Engineer: The target is the ferrous iron transporter FeoA-like domain-containing protein from Clostridiaceae.

Target sequence: MVKSSMPLNFILTGRVARVSDVKGNEVMCKKLMEMGFNSGAVISIVKNDAAHIVVKVGETRLALNRGMAQRVMVTEV

Starting minibinder: PSFFDIIREALIQNAKKLGVEVSEKDSLETLLQYLLRFLAKNVPASALEYEEDEEGAGEDAGDYFEFLKGMKRYLTEFYKRLKAQ

Modelled complex:
């Protein structure tokens, strides 16, 4: 896919991104989508440190570990 | 802000988090080469072909290795596309 999508953990603190897709087995994908990471969802990066990334989806703040964050493919807004 | 600008900044920050020596003056291609060299040492090529296990997203040690595998997959494809241009 030549689209400019990248793993969520690549987005720097303070930036905004839009979910393109989620990757993983069916259980992981369902979990991520239930957390709000549906295609087209807009996320703000609150904090991106070594072990976790904190994002805001709508009005909800969520912490993702590195493995979960990399499964969320996003584009820049 | 171009996609390449965003990726370049992300590569610099990820390199710093991984302990890979890079300069903010390095080109995008150079940054990719440094990171891919690090990833080749830490993620065997055969590991990218084995997805037999459940996702280990809940474990710290497994999480780090899964993160490196995902990064290697993404950056390898990105580099191939960059070189093809």

Analyst: All structures and binding changes discussed here are computer predictions, not laboratory measurements.

Engineer: The first design has D63W, F67Q and G70N. Binder Asp63 salt-bridges target Arg66, Phe67 lies against target Asn9 and Arg66, and Gly70 grazes target Gln70. What happens?

Analyst: Computed binding goes far down, and no reliable bound arrangement emerges. Losing the charge pair or the aromatic contact could be responsible, but the three effects can't be separated.

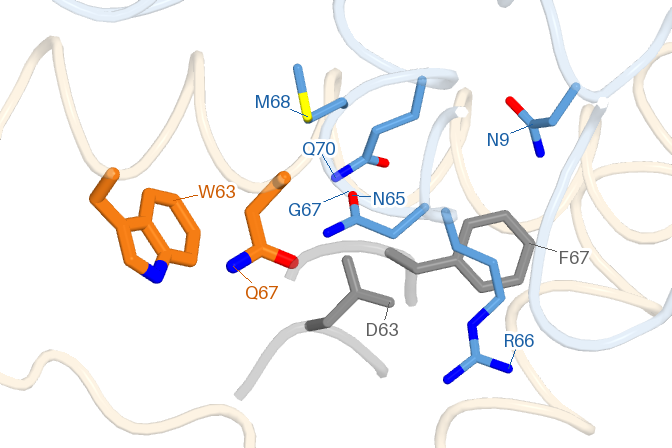
D63W and F67Q overlaid on the starting pose near target Asn9, Arg66 and Gln70, with old side chains gray, new ones orange and target residues blue. Throughout, dashed lines are the polar contacts of just the one model drawn; the text follows the consensus of the predictions, so the two can differ.

Engineer: What about I6R with R81E? Binder Ile6 touches target Met6 and Glu76, while Arg81 touches target Met1.

Analyst: This ranks higher and becomes the current lead. Arg6 forms a salt bridge with target Glu76, despite lying beside the target's positive Arg15, and Glu81 meets target Lys3. Better charge pairing may explain the gain, though neither substitution is tested alone.

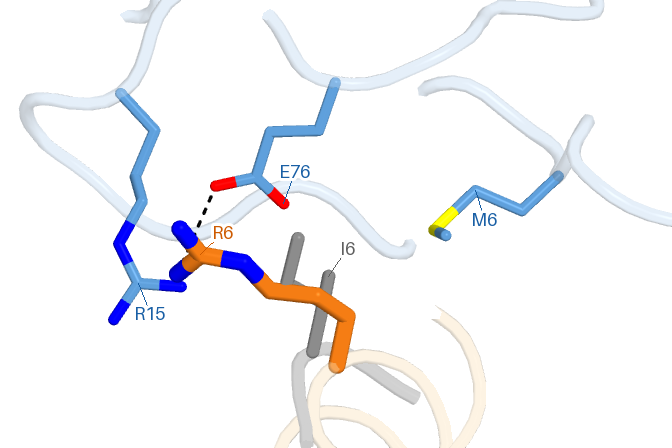
I6R beside target Met6, Arg15 and Glu76.

Engineer: And G56E, at a binder loop glycine with no consistent target contact?

Analyst: The ranking is about level, so the current lead stays. Glutamate finds no lasting partner either, which probably explains why.

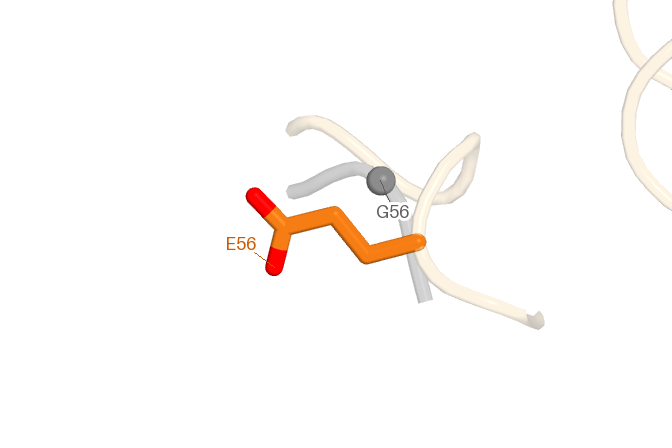
G56E, with no target residue close enough to show.

Engineer: Next come F3W, F67Y and Y74R. Binder Phe3 lies along target Lys3 through Met6, and Phe67 meets target Asn9 and Arg66. Tyr74 contacts target Met6, Pro7, Phe10 and Met73 and hydrogen-bonds to the Ser5 backbone.

Analyst: The design ranks far lower and can't be placed with confidence. Arginine's charge seems ill suited to that nonpolar patch, although the two enlarged aromatics may also contribute.

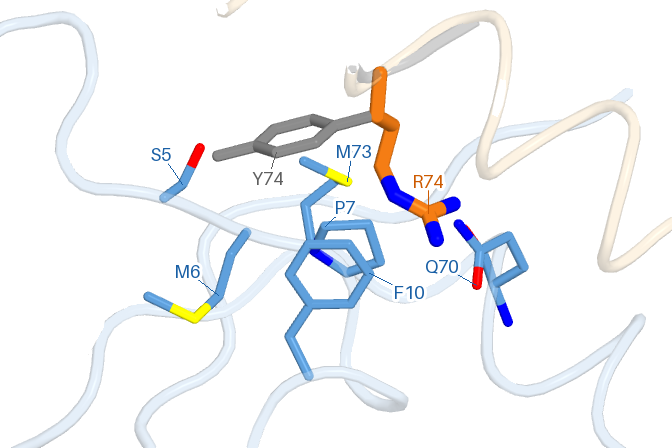
Y74R overlaid on the earlier pose among target Met6, Pro7, Phe10 and Met73.

Engineer: How about E21P, G62D and Y64V? Of these binder residues, only Tyr64 steadily touches the target, at Arg66.

Analyst: Computed binding drops sharply, leaving the pose uncertain. Valine may be too short to support that arginine, or the other substitutions may disturb the binder's shape.

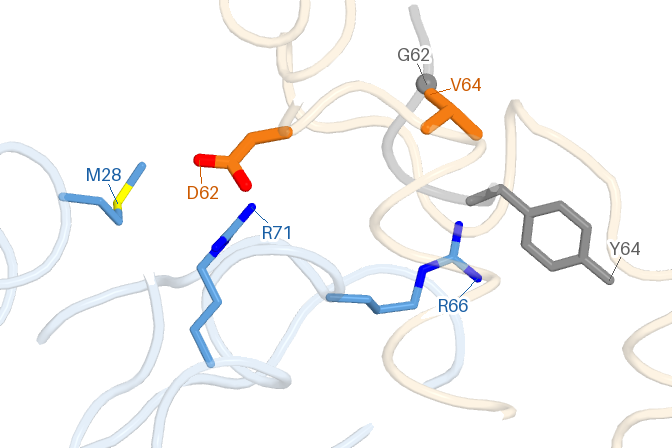
G62D and Y64V overlaid on the earlier pose near target Met28, Arg66 and Arg71.

Engineer: What does Y74M do alone? It replaces the binder ring lying against target Met6, Pro7, Phe10 and Met73.

Analyst: It ranks far lower, with no dependable placement. Hydrophobicity alone appears insufficient: methionine lacks both tyrosine's broad ring and its hydrogen-bonding hydroxyl.

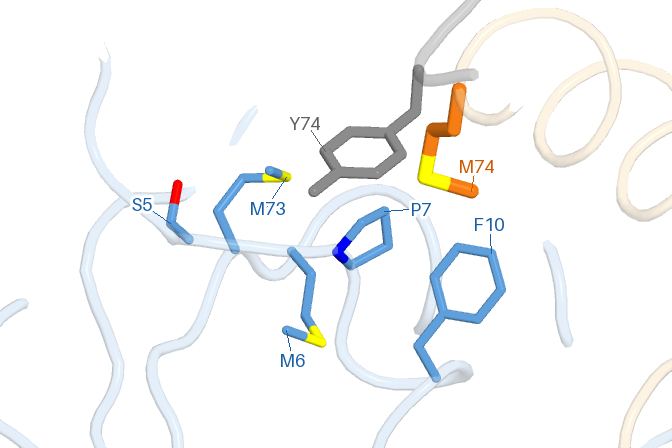
Y74M with target Ser5, Met6, Pro7, Phe10 and Met73.

Engineer: Consider E9D, L11A and M71R. Binder Glu9 touches target Leu12 and salt-bridges Arg15. Binder Leu11 rests on target Phe10, which Met71 only brushes.

Analyst: Computed binding goes down steeply, and the complex is unresolved. Shorter side chains may miss their partners, and arginine brings charge near a nonpolar ring. Any of these could matter.

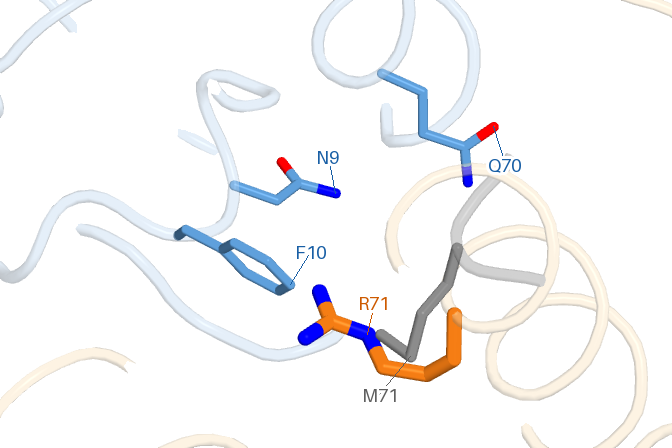
M71R near target Asn9, Phe10 and Gln70.

Engineer: And D63H? The binder's aspartate touches target Asn65, salt-bridges Arg66 and hydrogen-bonds to the backbones of Arg66 and Gly67.

Analyst: That ranks lower. Histidine only skims target Arg66. Losing the polar network likely outweighs a new salt bridge between binder Glu81 and target Lys3.

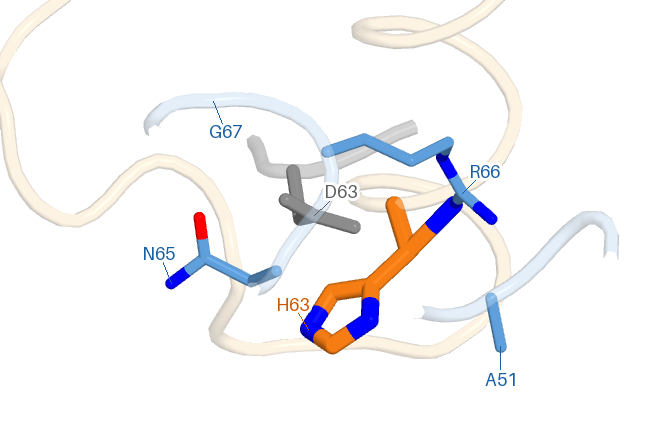
D63H beside target Asn65, Arg66 and Gly67.

Engineer: What about I7M, where binder Ile7 sits against target Met6 and Phe10?

Analyst: Computed binding goes up, so I7M joins the current lead. Methionine keeps both partners, and its flexible chain may fit them better. Elsewhere, binder Asn14 now touches target Phe10, and binder Ala57 regains a backbone hydrogen bond to target Asn65.

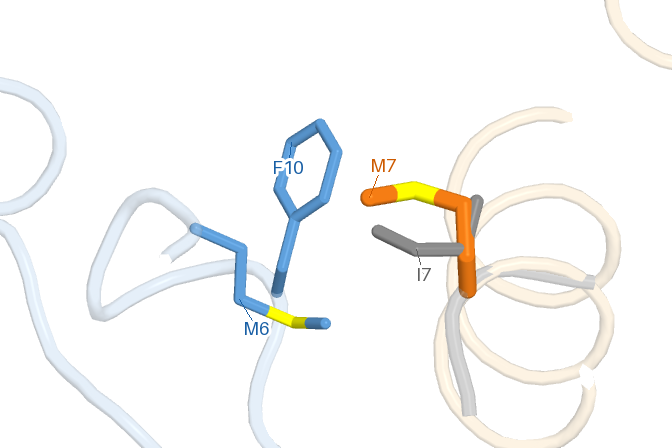
I7M against target Met6 and Phe10.

Engineer: Now N14W with Y74N. Both binder residues touch target Phe10, Tyr74 as part of its wider nonpolar patch.

Analyst: The pair ranks far lower. Trp14 contacts target Asn9 and Phe10 and hydrogen-bonds to the Asn9 backbone. Asn74 bonds to target Lys23 but retains only Pro7 from the patch. Given Y74M, losing tyrosine is the likelier cause, though tryptophan isn't cleared.

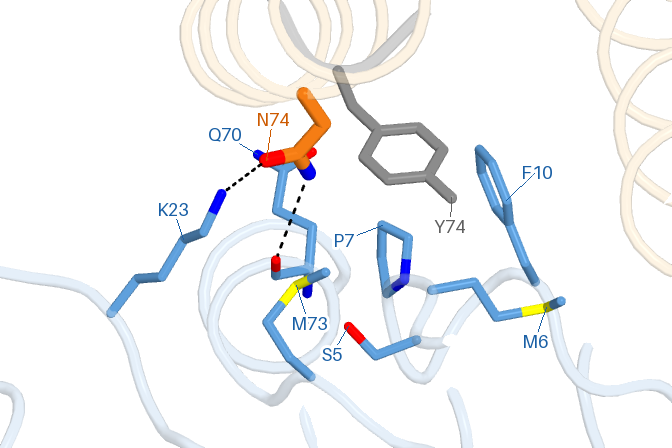
Y74N among target Met6, Pro7, Phe10 and Lys23.

Engineer: How does F3N fare? Binder Phe3 currently covers target Ser4, Ser5 and Met6.

Analyst: Computed binding goes far down. Asparagine makes only a glancing contact with target Ser4, suggesting this stretch needs a larger, nonpolar partner.

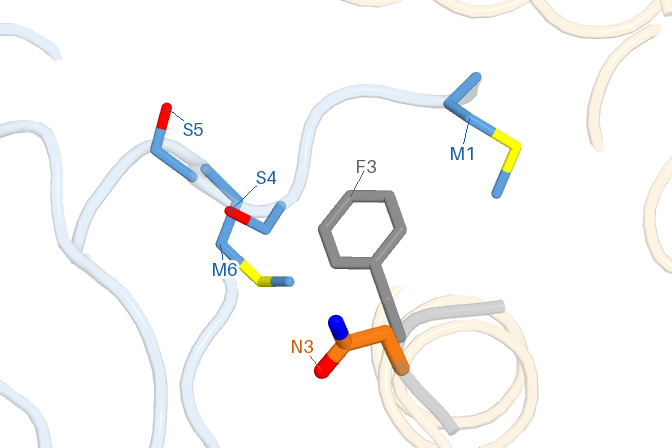
F3N near target Ser4, Ser5 and Met6.

Engineer: Then F3V, E52I and F67S? Binder Phe3 covers that same stretch, Glu52 grazes target Arg71, and Phe67 meets target Asn9 and Arg66.

Analyst: This design ranks much lower, without a trustworthy pose. Removing two aromatic rings plausibly costs too much contact surface, but each substitution's share is unknown.

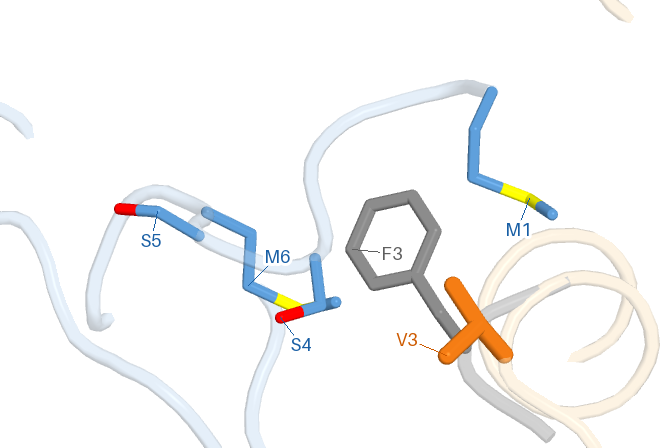
F3V near target Met1, Ser4, Ser5 and Met6.

Engineer: And E54Q? That binder loop glutamate lightly touches target Arg71.

Analyst: Computed binding is essentially unchanged, and the substitution isn't kept. Glutamine has no stable contact, so the original touch probably contributes little.

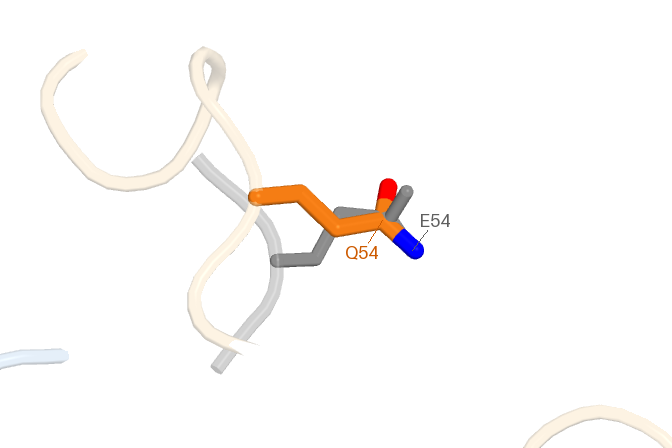
E54Q, with no target residue near enough to draw.

Engineer: What happens with N14Q, where binder Asn14 leans on target Phe10?

Analyst: It ranks higher and enters the current lead. Glutamine keeps that contact and hydrogen-bonds to the target's Asn9 backbone, probably thanks to its extra reach. The gain comes even though binder Ala57 loses its hydrogen bond and Asp63 its salt bridge.

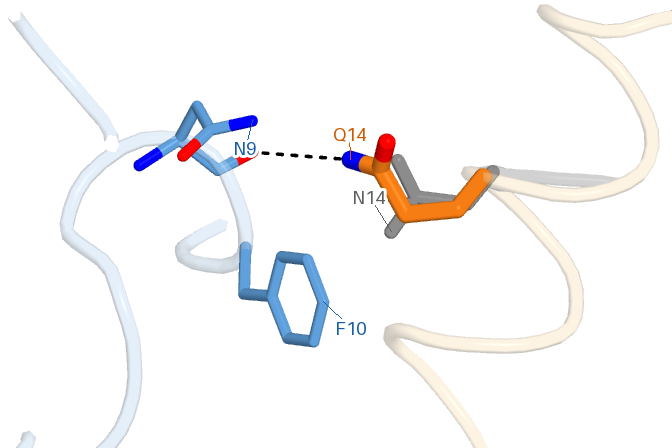
N14Q beside target Asn9 and Phe10.

Engineer: Take F4Y, D63E and E66N. Binder Phe4 has no regular partner, Asp63 hydrogen-bonds to target Asn65 and Gly67, and Glu66 bonds through its backbone to target Gln70.

Analyst: Computed binding goes up, and all three are kept. Glu63 restores the salt bridge to target Arg66, and binder Phe67 gains contact with target Gln70. Tyr4 and Asn66 merely brush target Val2 and Gln70, respectively. The bridge is a plausible cause, but it isn't isolated.

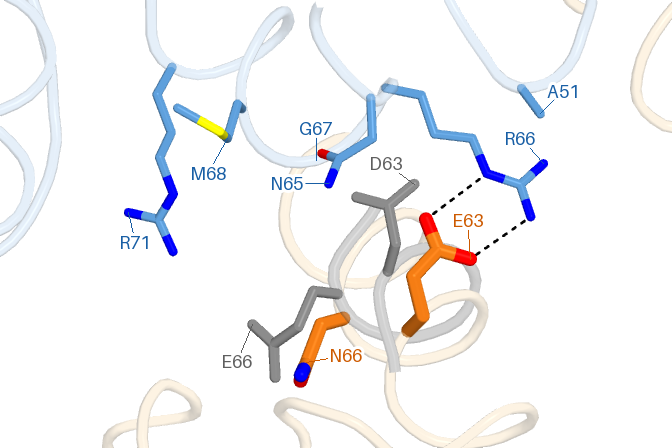
D63E and E66N near target Asn65, Arg66, Gly67 and Arg71.

Engineer: What of F67S, M71L and E77W? Binder Phe67 contacts target Arg66 and Gln70, Met71's backbone bonds to that Gln70, and Glu77 touches target Lys3.

Analyst: They rank far lower together. Ser67 still touches target Arg66 but keeps only a backbone bond to Gln70. Leu71 reaches target Phe10, Trp77 has no steady partner, and binder Tyr74 loses target Lys3 and Met6. Losing the Phe67 ring may loosen the interface, though the other substitutions could too.

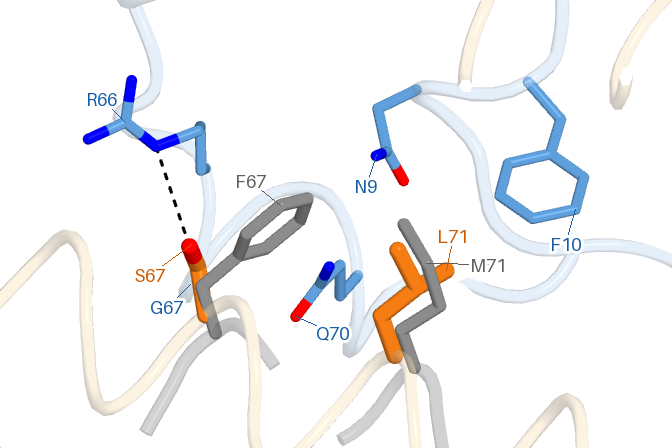
F67S and M71L near target Phe10, Arg66 and Gln70.

Engineer: Which design ranks highest overall?

Analyst: The one carrying F4Y, I6R, I7M, N14Q, D63E, E66N and R81E. It ranks far above the start, with a confidently predicted interface.

Its sequence: PSFYDRMREALIQQAKKLGVEVSEKDSLETLLQYLLRFLAKNVPASALEYEEDEEGAGEDAGEYFNFLKGMKRYLTEFYKELKAQ

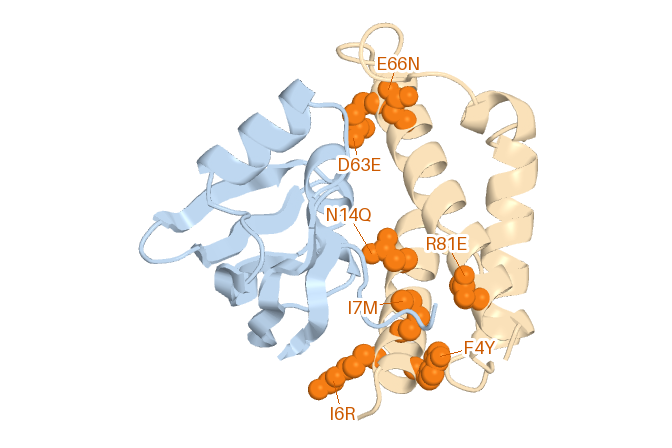
The whole final complex, with the target pale blue, the binder pale orange and side chains differing from the start as orange spheres.

Engineer: What does this target want from a binder?

Analyst: The predictions favor aromatic and nonpolar cover around target Met6 and Phe10. Single substitutions support phenylalanine at binder position 3, tyrosine at 74 and methionine at 7, plus glutamine at 14 to reach the target's backbone.

Around that patch, they favor complementary charges: binder Arg6 for target Glu76, binder Glu9 for target Arg15, and an acid at 63 facing target Arg66, with binder Tyr64 and Phe67 alongside. The evidence for positions 6, 9, 64 and 67 comes only from combined substitutions.

Loop substitutions at 54 and 56 make little difference. What the predictions most clearly disfavor is giving up the ring at 3 or 74 and, less severely, trading the acid at 63 for histidine.